Client: The target is an L,D-transpeptidase catalytic domain-containing protein from Candidatus Peregrinibacteria, and the design is a 64-residue minibinder.

Target: MSISVPTSIRQDFQDWRPQRGDIFYVDTQVNRGFLIHESGDFTSFPLATGQRRFVSYIGLYYNAATPVGTWTVKSIHTQGDRVTYGKRGTFLRLYRDGEEWSHYGIHEHLYGNEMLASDQRYRSMGCIIVSREILDTLMATYELNGEELQVVTSYGLDDTLFAARDQEEEEHDVVASSV

Starting binder: MKKFTKEELKELAKAFGLEDGGEDSRSMLRFLVFLIRKGDVSLEEFIEKQKKNETFQKNLKKFV

Backbone model:
Amino acid sequence: MSISVPTSIRQDFQDWRPQRGDIFYVDTQVNRGFLIHESGDFTSFPLATGQRRFVSYIGLYYNAATPVGTWTVKSIHTQGDRVTYGKRGTFLRLYRDGEEWSHYGIHEHLYGNEMLASDQRYRSMGCIIVSREILDTLMATYELNGEELQVVTSYGLDDTLFAARDQEEEEHDVVASSV
Amino acid sequence: MKKFTKEELKELAKAFGLEDGGEDSRSMLRFLVFLIRKGDVSLEEFIEKQKKNETFQKNLKKFV
């Protein structure tokens, strides 16, 4: 029998300072966040995203996986549920493609330390859960950028970033990538 | 939005030591592709710039 020991993917966040133009990139396949300066410097940290299964929540039956896309945080709210959103209730709302209000957001959780220490971290009902320290940094970034925070979520090799499918009509060579 | 060929992805992976196919290396490769798209720069320009960036290299080594 082998014992699986969780590998820490958390990096030290000690010297990160928000800068104008910073972007928050989320890899939902491994549940890792990156903050990125315009210079290309970055830091990374674990986070939690939505369970990749169907759930019943807030009167809806849906797949709780955090959607892939581009977003802007354009508002910050205080939510009443202080377990789900943490003791402060702080909720950074995601607007799809910078315009469309959504139910999704970024927040901490009362039990966030346990969630973030576990493997996989598909633990939310769709939102992105970060530590308090990261949430405070995201809020500072939001303020620095004129009350906006650019967010990108991604998943897997099905992402259009790997162009084999998109080049099909121009090059028509889809076989070479299957090995 | 910039599209990457399989050859370009292999070149990027080789440049930063991400060829092992492991989950961490693939995640970093996805992240690097995102950075290149955001910067609207060539693959070669990105590689040249980031190989000189000591903080970037340190963070990349810690990641993988």

How does the binder sit?

Consultant: Its second helix lies across the target's strands. Binder Phe31 and Phe34 cover a hydrophobic patch around target Tyr25 and Ile36, while binder Arg30 forms a salt bridge with target Asp27. The fourth helix runs past target Asp41 and Phe42. All structures and effects of swaps here are inferred from computer predictions, not measured.

Client: Is the binder weaker or stronger with R37F+N53Y?

Consultant: Neither, by prediction. In the second helix, Arg37 hydrogen-bonds to the backbone of target Thr160, whereas phenylalanine finds no lasting partner. Loop residue 53 trades a hydrogen bond with target Asp41 for packing against target Ser39. The binder sits differently, which may offset the lost bonds. The starting design remains the parent sequence, the one each new variant builds on.

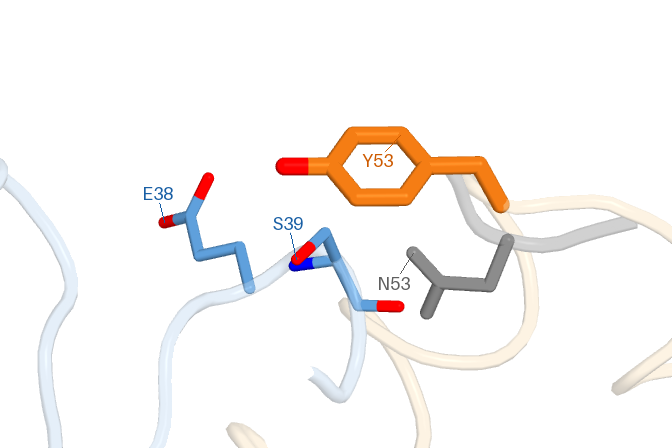
N53Y near target Glu38 and Ser39, with the old binder overlaid on the new placement: old side chain gray, new orange, target residues blue. In every panel, a dashed line is a polar contact in that particular model; the discussion ignores those that don't recur across predictions.

Client: Where does K38M+L60D belong: stronger, weaker or no change?

Consultant: Much weaker, as modelled, with no reliable placement. Lys38 in the second helix rests on target Ile23, and Leu60 in the fourth grazes target Phe42. A charge replacing that leucine could be costly, but the two swaps can't be separated.

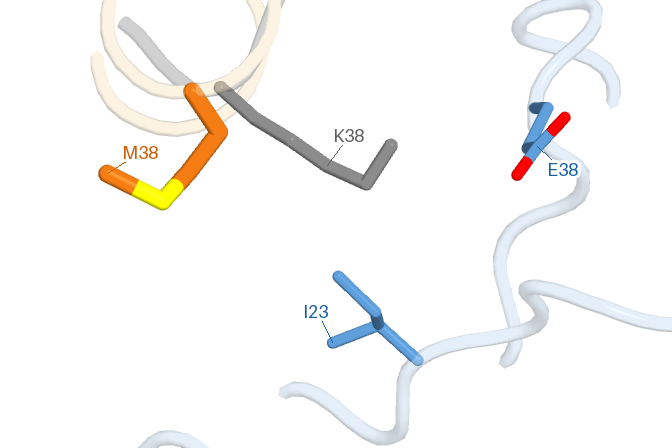
K38M overlaid on the parent structure, near target Ile23 and Glu38.

Client: Does F4L weaken the interaction?

Consultant: No, it is predicted to be essentially unaffected. Phe4, in the opening loop, only brushes target Leu161, Phe162 and Ala163. Leucine still brushes Leu161 as the binder shifts, so the ring seems dispensable. The parent sequence stands.

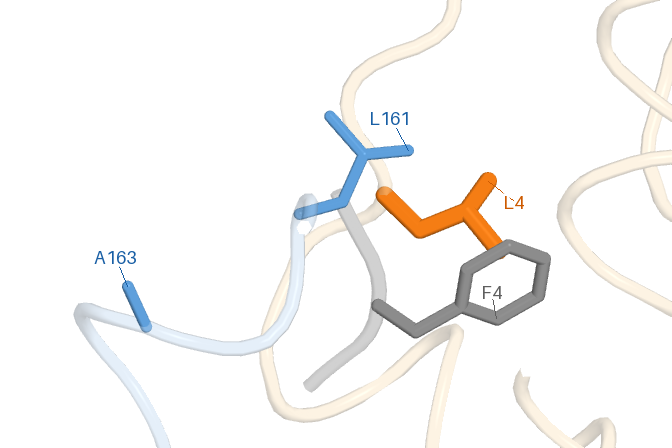
F4L with target Leu161 and Ala163.

Client: Weaker or stronger with N59L?

Consultant: Neither, in the model. This fourth-helix position loses its hydrogen bond to the backbone of target Phe42 but still packs against that residue. The binder shifts, and its Leu29 reaches target Phe162 while its Thr55 leaves target Asp41. Gains and losses may cancel, and the swap isn't kept.

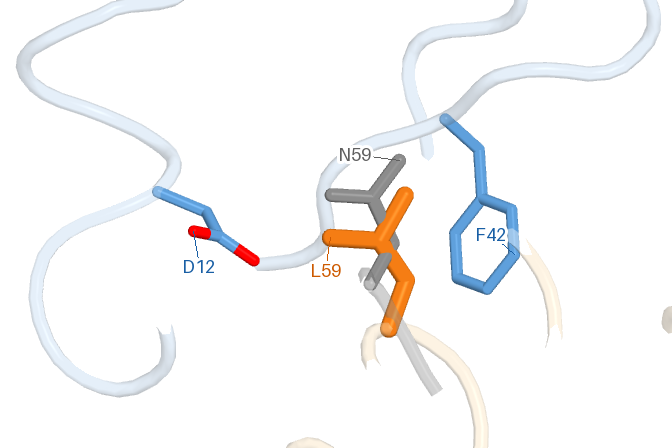
N59L with target Asp12 and Phe42.

Client: How would you classify M28V+K62R?

Consultant: As a weaker predicted binder, with uncertain docking. Met28 in the second helix leans on target Phe42, which the shorter valine may fail to reach. Lys62 in the fourth helix has no regular partner, though its swap could also contribute.

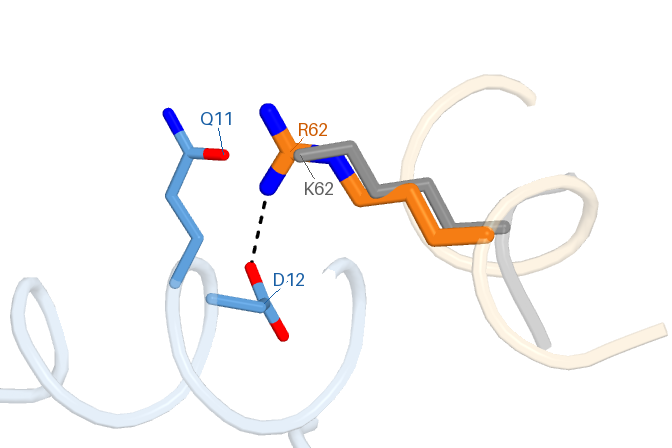
K62R with target Gln11 and Asp12.

Client: Does K6I loosen the complex?

Consultant: Yes, predicted binding drops sharply, and no dependable arrangement emerges. Lys6 in the first helix makes no persistent contact with the target, so the contacts don't explain this.

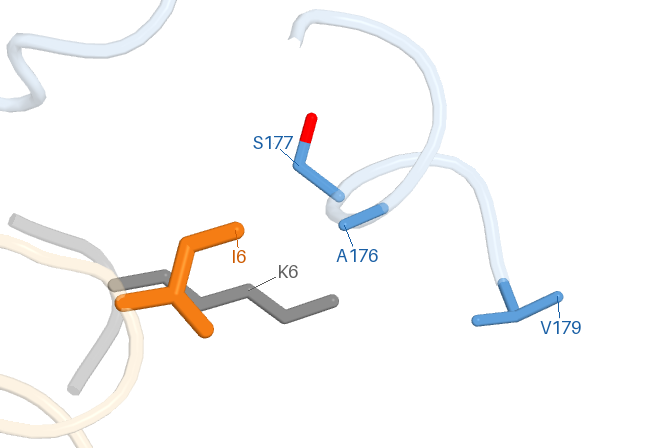
K6I overlaid on the parent structure, near target Ala176, Ser177 and Val179.

Client: Is R26I weaker or stronger?

Consultant: Far weaker, by prediction, with no clear binding mode. Arg26 in the second helix only skims target Leu157, too little to account for that. Perhaps a branched, hydrophobic side chain suits this part of the helix poorly.

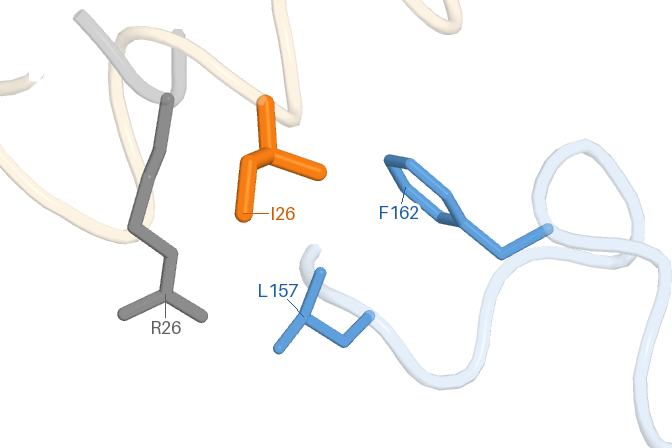
R26I overlaid on the parent structure, near target Leu157 and Phe162.

Client: Stronger, weaker or unchanged for M28F?

Consultant: Weaker, as computed, and the placement becomes doubtful. Flexible methionine may fit against target Phe42 in a way that neither a rigid ring nor the earlier valine can. Met28 stays.

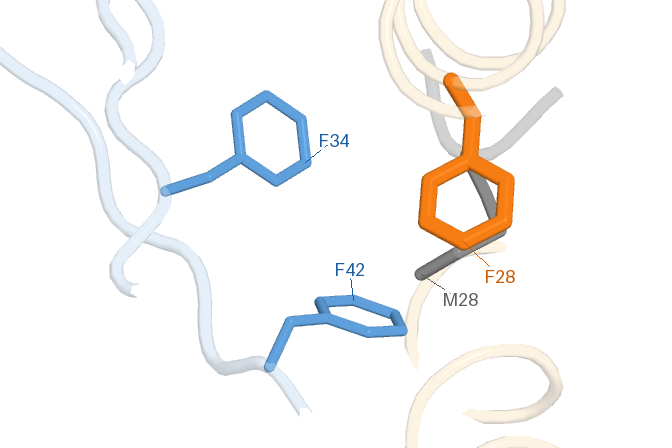
M28F with target Phe34 and Phe42.

Client: Does Q50M weaken the interaction?

Consultant: No, the predicted interaction tightens. Gln50 in the third helix lightly touches target Ser39 and Gly40, and methionine makes no sustained contact, so the interface offers no explanation. It might help the binder's own fold. Q50M joins the parent sequence.

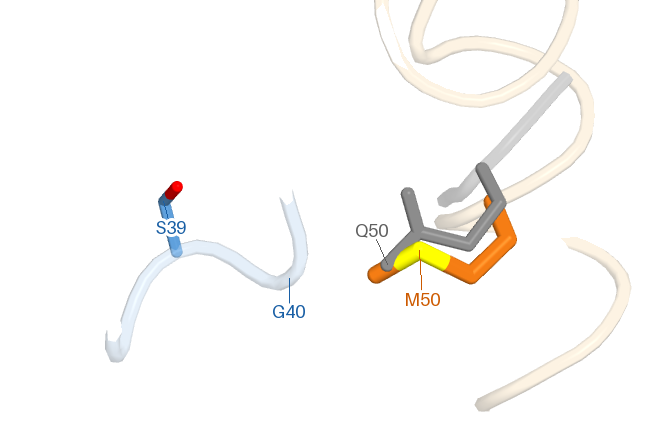
Q50M with target Ser39 and Gly40.

Client: Weaker or stronger with F31S+T55H?

Consultant: Much weaker in the model, which finds no convincing fit. Binder Phe31 nestles among target Tyr25, Phe34, Ile36 and Phe42, and a small polar serine would leave that patch uncovered. But Thr55 in the fourth helix, which lies against target Asp41, changes too, so the cause is uncertain.

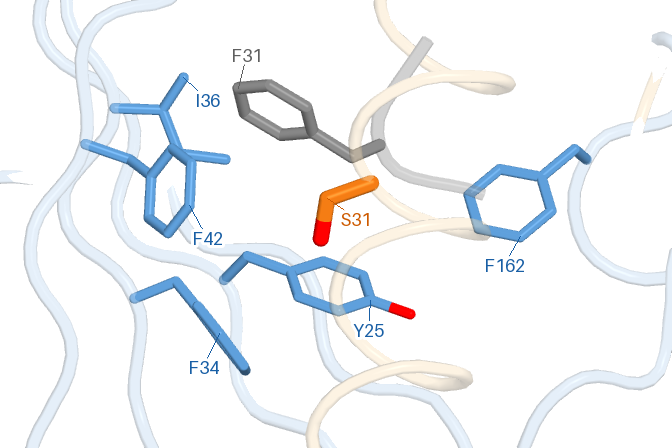
F31S with target Tyr25, Phe34, Ile36, Phe42 and Phe162.

Client: Which category does R26E+K38F fall into?

Consultant: Stronger, by prediction. Position 26 has no lasting target contact before or after, while Phe38 keeps lysine's contact with target Ile23 and adds target Val152. The binder shifts: its Asp24 gains a salt bridge to target Arg32, and its Phe34 leaves target Ile36. A ring plausibly suits this hydrophobic edge, and glutamate keeps position 26 polar, but neither swap can take sole credit. Both enter the parent sequence.

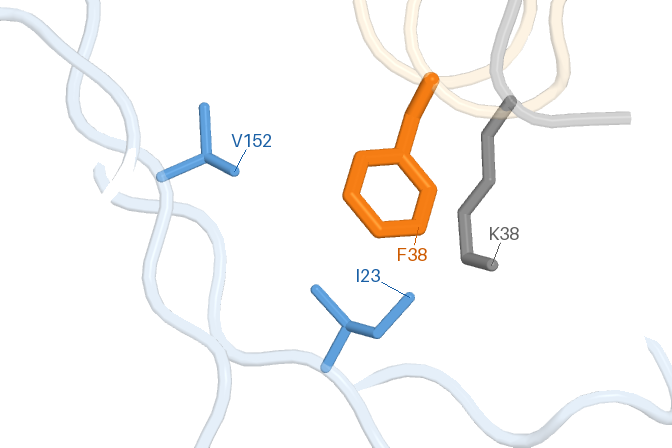
K38F with target Ile23 and Val152.

Client: Does N59D weaken binding?

Consultant: Yes, severely, in the prediction, and the binder has no settled position. In the parent sequence, Asn59 now hydrogen-bonds to target Asp41 and packs against target Phe42. Aspartate would put like charges together. Since neutral leucine is tolerated earlier, repulsion seems likelier than the missing bond.

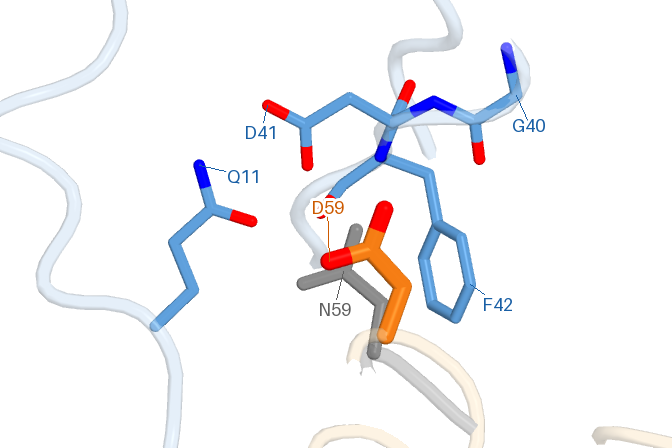
N59D overlaid on the parent structure, near target Gln11, Gly40, Asp41 and Phe42.

Client: Is the binder weaker or stronger with F31I?

Consultant: Far weaker, as modelled, with no trustworthy docking. Isoleucine is hydrophobic, but probably lacks the breadth of a flat ring to span target Tyr25, Phe34, Ile36 and Phe42. This time position 31 changes alone.

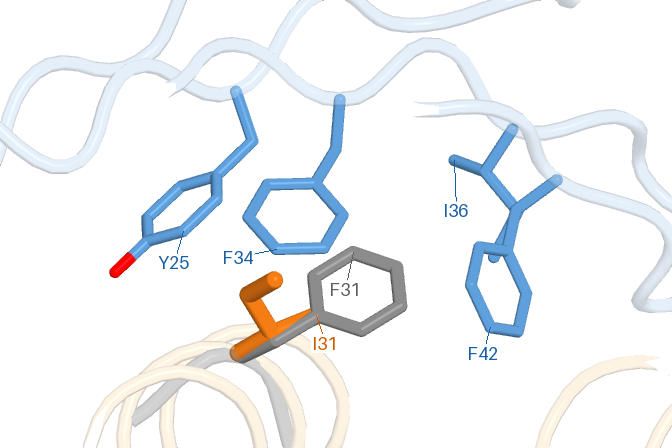
F31I overlaid on the parent structure, near target Tyr25, Phe34, Ile36 and Phe42.

Client: Is R30F a gain, a loss or no change?

Consultant: A large predicted loss, leaving the arrangement unresolved. Binder Arg30 pairs with target Asp27 and lies along target Gln29, Gly156 and Leu157. Phenylalanine can't form that salt bridge, and may be too rigid for the space.

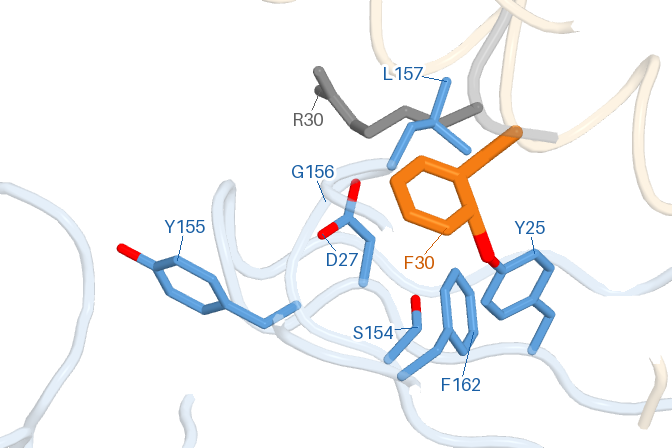
R30F with target Tyr25, Asp27, Ser154, Tyr155, Gly156, Leu157 and Phe162.

Client: Does F31E weaken the interaction?

Consultant: Yes, predicted binding falls steeply, and no credible complex forms. Glutamate would bury a charge in the hydrophobic patch, near target Asp27. Like serine and isoleucine, it also lacks the ring that appears to matter here.

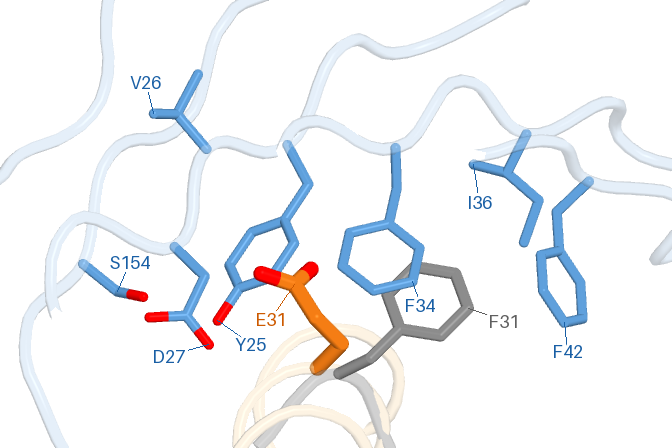
F31E overlaid on the parent structure, near target Tyr25, Val26, Asp27, Phe34, Ile36, Phe42 and Ser154.

Client: Weaker or stronger with S27T?

Consultant: Stronger, as computed. In the parent sequence, Ser27 in the second helix only grazes target Asp27, Val30, Arg32 and Phe34. Threonine packs against target Val30 and Phe34, presumably thanks to its extra methyl group. The binder shifts, and its Phe34 regains target Ile36, though its Phe56 leaves target Gly40. S27T is carried forward.

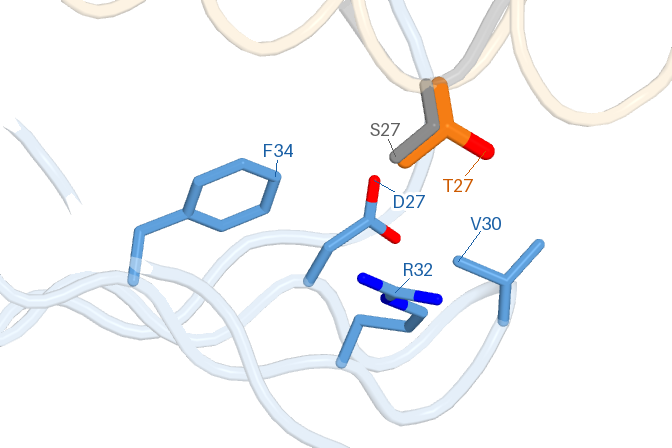
S27T with target Asp27, Val30, Arg32 and Phe34.

Client: How would you classify R37Q?

Consultant: As no predicted change. Binder Arg37 now forms a salt bridge with target Asp159 and packs against target Phe162, whereas glutamine merely brushes target Leu161. Binder Leu9 picks up that Phe162 as the complex adjusts, perhaps compensating. The bridge looks optional, but the parent sequence keeps it.

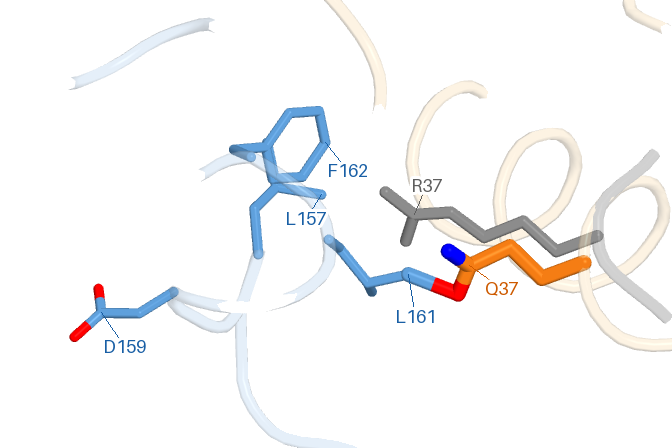
R37Q with target Leu157, Asp159, Leu161 and Phe162.

Client: Which design comes out best overall?

Consultant: The one carrying R26E+S27T+K38F+Q50M. It is predicted to bind far better than the starting design, with a confidently modelled interface.

Final binder: MKKFTKEELKELAKAFGLEDGGEDSETMLRFLVFLIRFGDVSLEEFIEKMKKNETFQKNLKKFV

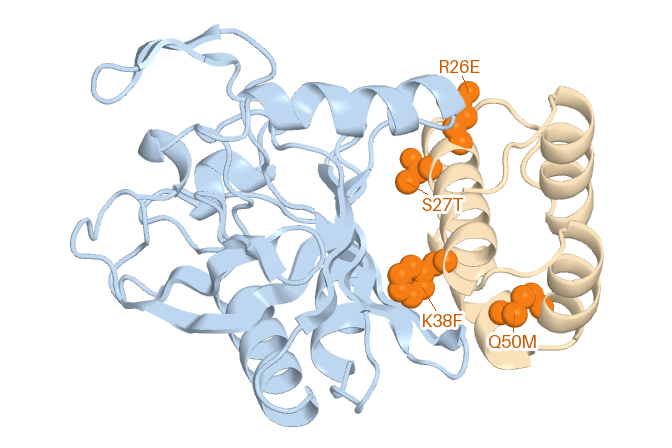
The whole final complex, with the target pale blue, the binder pale orange and side chains that differ from the start as orange spheres.

Client: So what does this target want from a binder?

Consultant: The predictions favor a helix carrying phenylalanine at 31, over target Tyr25, Phe34, Ile36 and Phe42, and arginine at 30, against target Asp27. Around these, they favor flexible methionine at 28 beside target Phe42 and threonine at 27 beside target Val30. Phenylalanine at 38 by target Ile23 is favored together with glutamate at 26, and methionine at 50 helps without a direct contact. Binder Phe34, Leu35, Phe56 and Phe63 extend the hydrophobic face, though no variant probes them.

Positions 4 and 37 appear more forgiving, and 59 accepts neutral asparagine or leucine. The predictions argue against losing the ring at 31, putting a ring at 28 or 30, and placing a negative charge at 59 beside target Asp41. They also disfavor isoleucine at 6 or 26, so a position with little target contact isn't necessarily free to change.